The target was a NifU family protein from Bacteroidota, possibly a single domain of it.

Target sequence: MPTTLSDTAKREILERVERALDGIRPHLAADGGDVEVVDLTPEGLLKVRWLGNCQSCHMTAITMKAGIEQVILGKVPEVTAVEAVN

Starting binder sequence: SKFLVMLMSVFRRLAAIGSEEAHRIAEAVYEVNREVVREFAGRPNDDPTIKEFMRRVRERVRRELGEDAGELILRIMLETFEELQ

Predicted structure:
Amino acid sequence: MPTTLSDTAKREILERVERALDGIRPHLAADGGDVEVVDLTPEGLLKVRWLGNCQSCHMTAITMKAGIEQVILGKVPEVTAVEAVN
Amino acid sequence: SKFLVMLMSVFRRLAAIGSEEAHRIAEAVYEVNREVVREFAGRPNDDPTIKEFMRRVRERVRRELGEDAGELILRIMLETFEELQ
């Protein structure tokens, strides 16, 4: 029997991810940016992509990663880690 | 949320300092945030929770980077917290 997530279960997890991301999107939008969900692996790795103007600064990346993890990891237990694909 | 705003402002302040010490402090703040994110998810986003986070960060930084670094991050966090009032 497969051990992967069903399409319905994955969709439900990703809907909760999107609602949680709304907690940081006003902060991203103030800088002209956004984040999009790229994928969720069976192991719980959430892959995201930074959109807009703030893609390259090292300390900005740490700040945004911490903020994304704060809104996701506590609210969506199926997500074990977050990784930017940029 | 008040906690998210504080966290992001603390990182911005450390980036403005820009020193090797500030960078290592920022890494410690990130690690404490990662350690507590699930634990704090069930708590109200209130002042006692934020103050507990600040205490853990200060102790982590003091332990790993010394007393002066612990005092520095505590000052940054308290100033940030006061500005959110």

All structures and binding changes described here were computed predictions, and none was measured.

## Design 1: binder positions 11 and 23

With alanine in place of Phe11 and isoleucine in place of His23, recognition of the target was predicted to deteriorate sharply, leaving no reliable complex. Phe11, in the first helix, had rested on target Ile62, Thr63 and Ala66, and His23, in the second, on target His58. Losing the large ring probably uncovered a hydrophobic patch, though either substitution could have contributed.

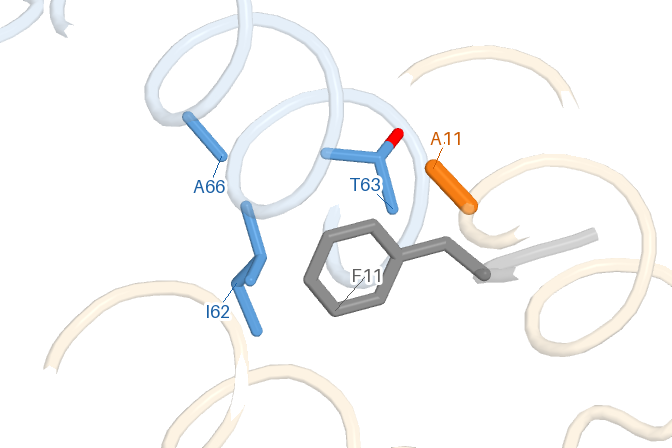
Alanine in place of binder Phe11 beside target Ile62, Thr63 and Ala66, with the old side chain gray, the new one orange and target residues blue. Only one of the repeated predictions is pictured each time, with dashes for its possible hydrogen bonds; the text counts only contacts that most of the models share.

## Design 2: binder positions 12 and 30

Benchmarked against the best design so far, the variant with leucine in place of Arg12 and aspartate in place of Tyr30 ranked far lower for predicted binding. Arg12 had only grazed target Asp31, whereas Tyr30 had covered target Lys65, Ala66 and Glu69 and hydrogen-bonded to that glutamate. No dependable pose emerged, but a short, acidic aspartate seemed a poor replacement.

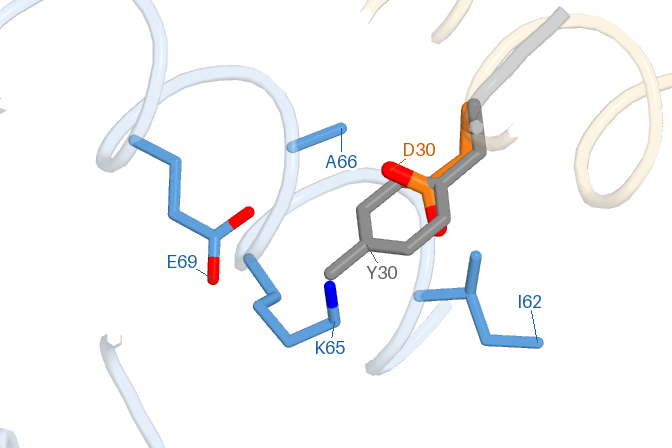
Aspartate in place of binder Tyr30, with target Ile62, Lys65, Ala66 and Glu69.

## Design 3: binder positions 11, 30 and 37

Tryptophan in place of Phe11, glutamate in place of Tyr30 and alanine in place of Val37 honestly looked like a large step backward in modelled binding. Placement became uncertain. Tryptophan may have crowded the Phe11 site, glutamate lacked the tyrosine's ring, and alanine offered less to target Gln70 and Leu73 than valine had.

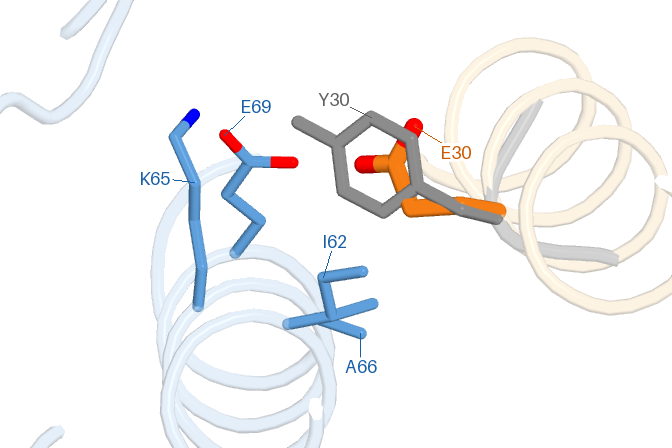
Glutamate in place of binder Tyr30, overlaid on the earlier pose near target Ile62, Lys65, Ala66 and Glu69.

## Design 4: binder positions 34 and 37

Given asparagine in place of Arg34 and histidine in place of Val37, recognition was expected to fall steeply, and the binder found no convincing position. Arg34 had formed a salt bridge with target Glu69 while lying near the like-charged target Lys65. Asparagine removed that charge, and the larger, polar histidine perhaps fitted poorly against target Leu73.

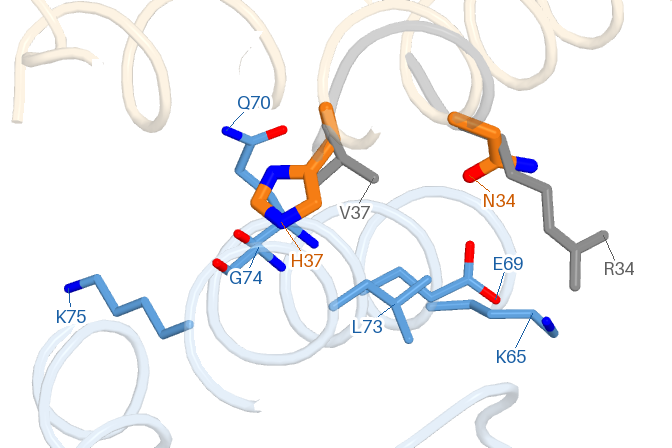
Asparagine in place of binder Arg34 and histidine in place of Val37, overlaid on the earlier pose near target Lys65, Glu69, Gln70 and Leu73.

## Design 5: binder positions 4, 7 and 30

Threonine in place of Leu4, with lysine in place of both Leu7 and Tyr30, ranked far below the best design so far for computed binding, without a trustworthy pose. Leu4 had nestled among target Ile24, His27, Gly67 and Gln70, and Leu7 against target Ala66. Polar and charged groups would probably have been costly to bury there.

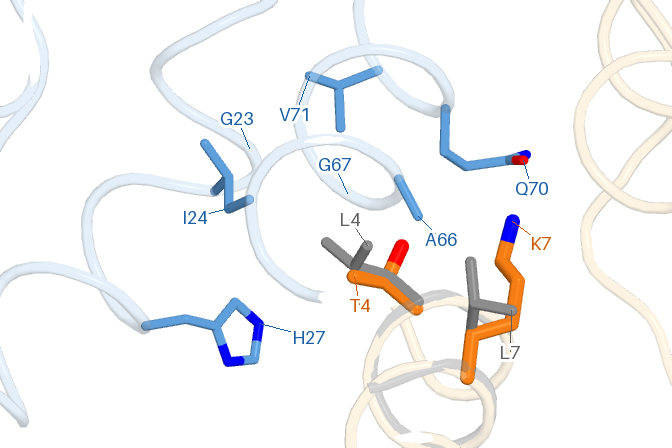
Threonine in place of binder Leu4 and lysine in place of Leu7, overlaid on the earlier pose near target Ile24, His27, Ala66, Gly67 and Gln70.

## Design 6: binder positions 33 and 34

The mutant with serine in place of Asn33 and tyrosine in place of Arg34 looked like a major predicted setback. Asn33 had only brushed target Ala66 and Gln70. A bulky, neutral ring may have suited the charged Lys65 and Glu69 of the target badly, but no reliable complex was available to confirm this.

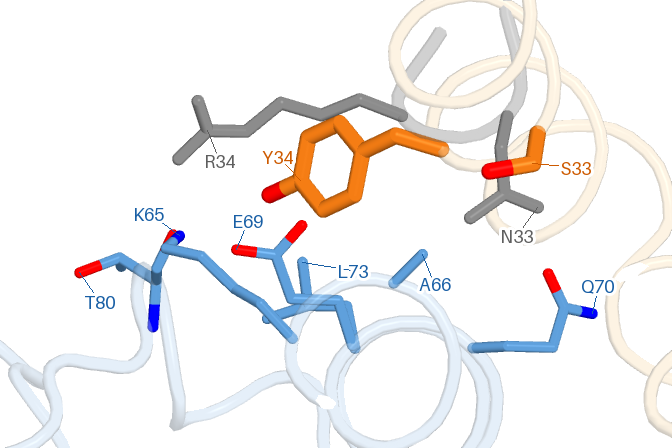
Serine in place of binder Asn33 and tyrosine in place of Arg34, overlaid on the earlier pose near target Lys65, Ala66, Glu69 and Gln70.

## Design 7: binder positions 26, 30 and 41

With proline in place of Ala26 and isoleucine in place of both Tyr30 and Ala41, predicted recognition deteriorated greatly and the pose was unresolved. Ala26 had skimmed target Met59, and Ala41 had sat against target Gly74. Proline could have distorted the second helix, while isoleucine could not reproduce the tyrosine's hydrogen bond.

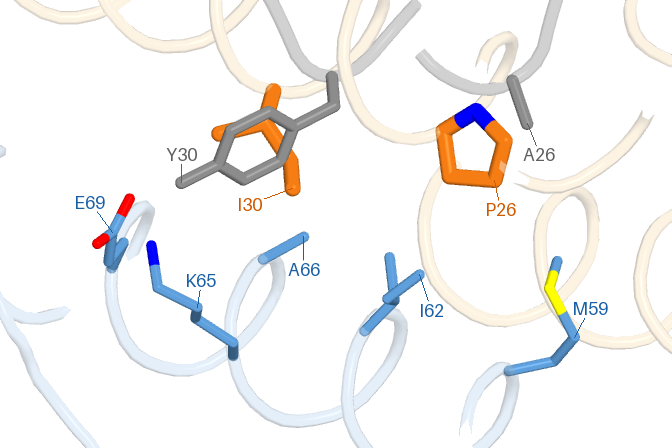
Proline in place of binder Ala26 and isoleucine in place of Tyr30, with target Met59, Ile62, Lys65, Ala66 and Glu69.

## Design 8: binder positions 23 and 58

Against the best design so far, glutamate in place of His23 with tyrosine in place of Arg58 ranked higher for predicted binding. Both were carried forward. Glu23 kept the contact with target His58 and added target Met59. Binder Glu27 gained a hydrogen bond to that histidine, and binder Arg38 one to the backbone of target Thr80. Binder position 58, in the third helix, made no lasting contact before or after, so Glu23 seemed the likelier cause, though it was not tested alone.

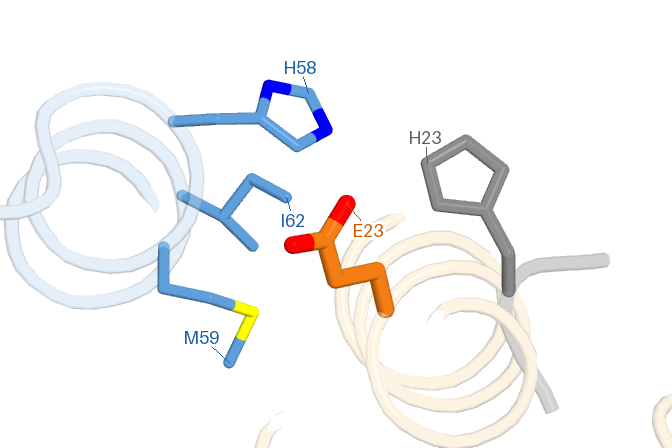
Glutamate in place of binder His23, with target His58, Met59 and Ile62.

## Design 9: binder positions 3, 11 and 15

Glycine in place of both Phe3 and Ala15, with lysine in place of Phe11, looked far worse in the prediction and gave no credible pose. Phe3 had leaned on target Gln70 and Ala15 on target Met59. The glycines probably loosened the first helix, and lysine put a charge where the Phe11 ring had packed.

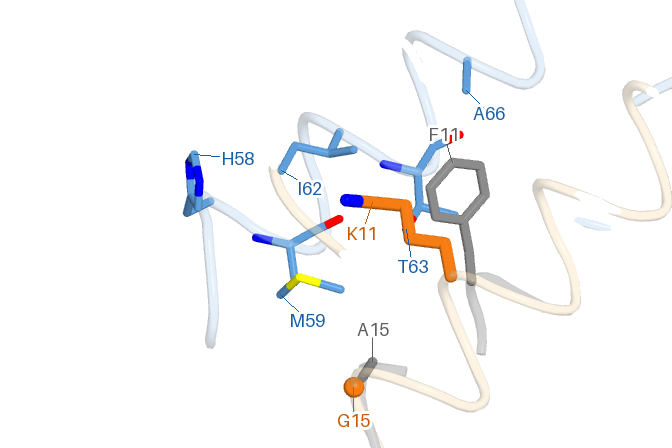
Lysine in place of binder Phe11 and glycine in place of Ala15, overlaid on the earlier pose near target Met59, Ile62, Thr63 and Ala66.

## Design 10: binder positions 7 and 41

With phenylalanine in place of Leu7 and arginine in place of Ala41, recognition was predicted to decline. Phe7 kept target Ala66 but exchanged Gln70 for Gly67. Arg41 left target Gly74 to touch Pro77 and hydrogen-bond to the Leu73 backbone. Binder Leu4 lost target Gln70, and binder Asn33 switched its hydrogen bond from the target Ala66 backbone to Gln70. The added bulk may have shifted the fit.

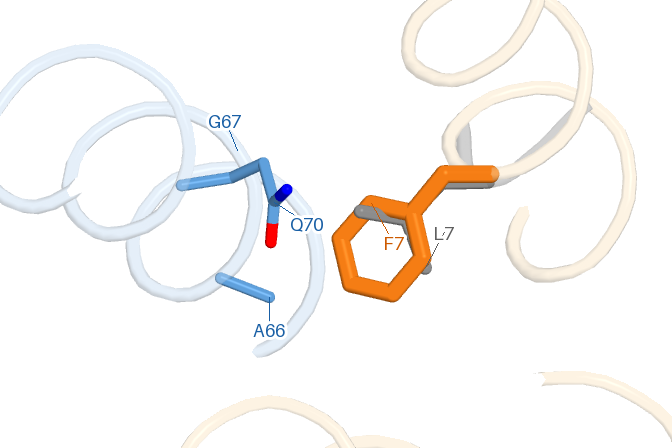
Phenylalanine in place of binder Leu7, with target Ala66, Gly67 and Gln70.

## Design 11: binder positions 3, 23 and 38

Tyrosine in place of Phe3, with alanine in place of both Glu23 and Arg38, ranked below the best design so far for modelled binding. Tyr3 still met target Gln70, but Ala23 hardly reached target Met59, and Ala38 lost both target Leu73 and the Thr80 backbone bond. Binder Leu4 and Ala41 also lost contacts. Shortening side chains at both ends of the second helix was the likeliest explanation.

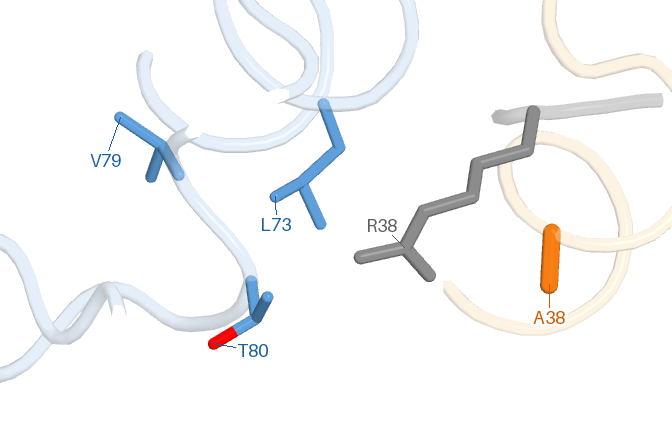
Alanine in place of binder Arg38, with target Leu73, Val79 and Thr80.

## Design 12: binder position 41

Serine in place of Ala41 honestly looked like a wash for predicted binding, and was not kept. Both small side chains lay against target Gly74, and the hydroxyl apparently added nothing.

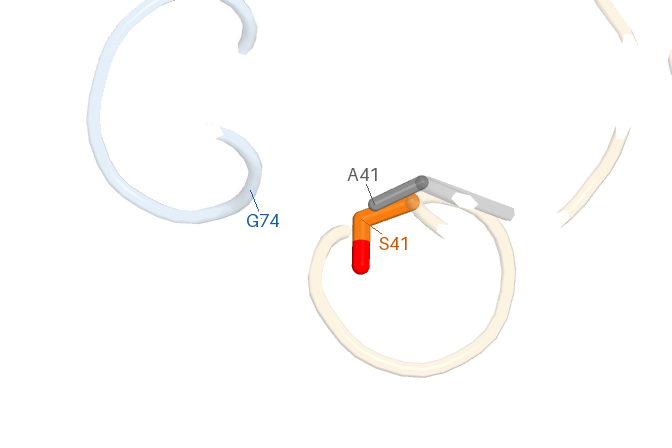
Serine in place of binder Ala41, with target Gly74.

## Design 13: binder position 34

With glutamate in place of Arg34, recognition was predicted to improve, and the substitution was carried forward. The salt bridge moved from target Glu69 to target Lys65, leaving Glu69 as a like-charged neighbor. Binder Asn33 gained packing and a hydrogen bond with target Gln70, binder Leu4 traded Gln70 for Gly67, and binder Tyr30 lost its hold on Glu69. The benefit may have come from this resettling as much as from the new charge pair.

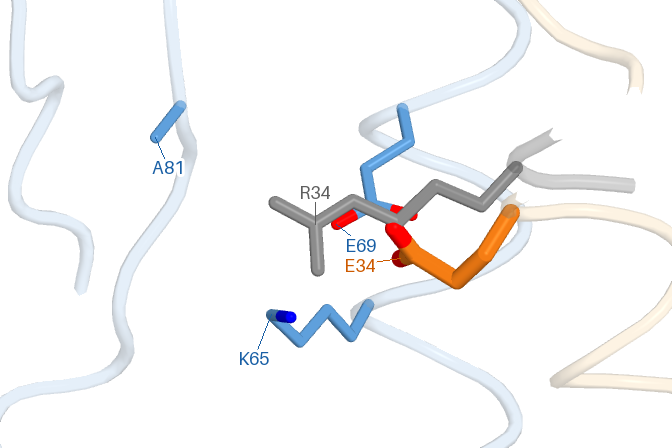
Glutamate in place of binder Arg34, with target Lys65, Glu69 and Ala81.

## Design 14: binder positions 3, 33 and 38

Compared with the best design so far, lysine in place of Phe3 with isoleucine in place of both Asn33 and Arg38 ranked far lower for computed binding. No secure pose was found. Isoleucine could not supply the hydrogen bonds from Asn33 to target Gln70 and the Ala66 backbone, or from Arg38 to the target Thr80 backbone. Lysine also removed a ring from beside target Gln70.

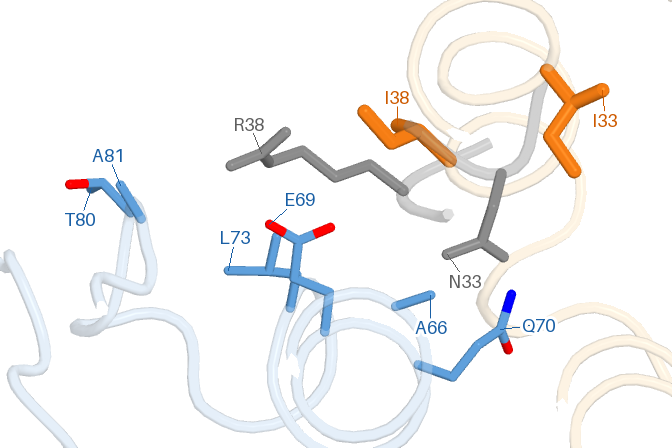
Isoleucine in place of binder Asn33 and Arg38, overlaid on the earlier pose near target Ala66, Gln70, Leu73 and Thr80.

## Design 15: binder position 8

Phenylalanine in place of Met8 looked like a step backward in predicted binding. Methionine had touched target Ile24 and Thr63. The ring kept both and added His27, Leu28 and Gly67, while binder Leu4 lost Gly67. The broader packing did not explain the decline.

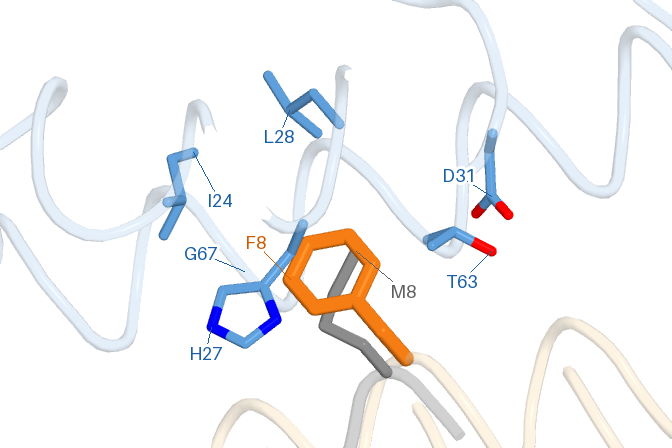
Phenylalanine in place of binder Met8, with target Ile24, His27, Leu28, Asp31, Thr63 and Gly67.

## Design 16: binder positions 8, 45 and 82

With phenylalanine in place of Met8, aspartate in place of Asn45 and glycine in place of Glu82, recognition was expected to improve, and all three were kept. Phe8 packed as in Design 15. Binder Tyr30 regained its hydrogen bond to target Glu69, while binder Glu34 lost its salt bridge and Leu4 again lost target Gly67. Position 45, in a loop, and position 82, in the fourth helix, never held the target. One or both apparently made the difference, by a route the contacts did not reveal.

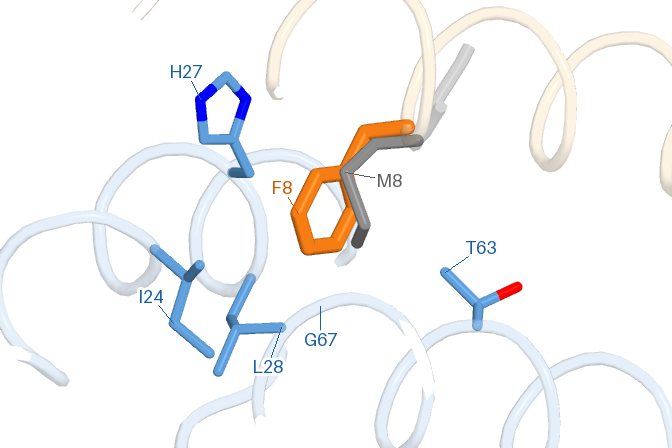
Phenylalanine in place of binder Met8, with target Ile24, His27, Leu28, Thr63 and Gly67.

## What the predictions favored

Design 16 was the best overall, with a confidently modelled interface and far better predicted binding than the start. It carried Phe8, Glu23, Glu34, Asp45, Tyr58 and Gly82.

Final binder sequence: SKFLVMLFSVFRRLAAIGSEEAERIAEAVYEVNEEVVREFAGRPDDDPTIKEFMRRVYERVRRELGEDAGELILRIMLETFGELQ

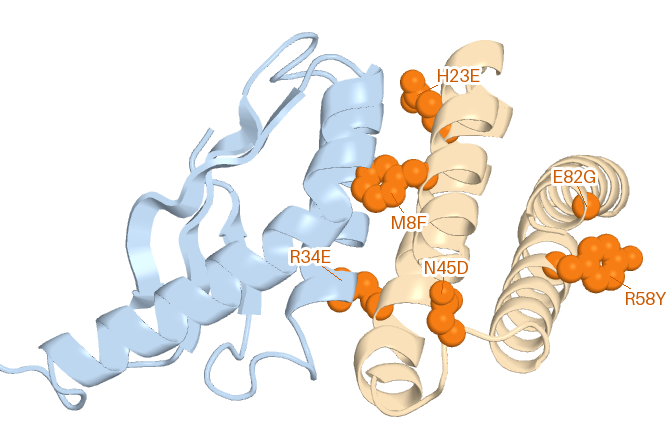
The whole final complex, with the target pale blue, the binder pale orange and side chains that differ from the start as orange spheres.

The predictions favored a hydrophobic first helix, with Leu4, Leu7 and Phe11 covering the target surface around Ile24, His27, Ile62, Thr63 and Ala66. Phe8 was favored only alongside the substitutions at 45 and 82. On the second helix, they favored Tyr30 over target Lys65, Ala66 and Glu69, Val37 against target Leu73, and a small residue at 41 facing target Gly74.

Polar side chains completed the interface: Glu23 and Glu27 by target Met59 and His58, Asn33 bonding to target Gln70, and Arg38 reaching the target Thr80 backbone. Glutamate was preferred to arginine at binder position 34, although its salt bridge did not persist.

The predictions disfavored designs that put charge on the hydrophobic face, glycine or proline within the two contacting helices, or extra bulk at 7 and 41, as well as those that replaced Phe11, Tyr30, Asn33 or Arg38. Those substitutions all came in groups, so their individual costs remained uncertain.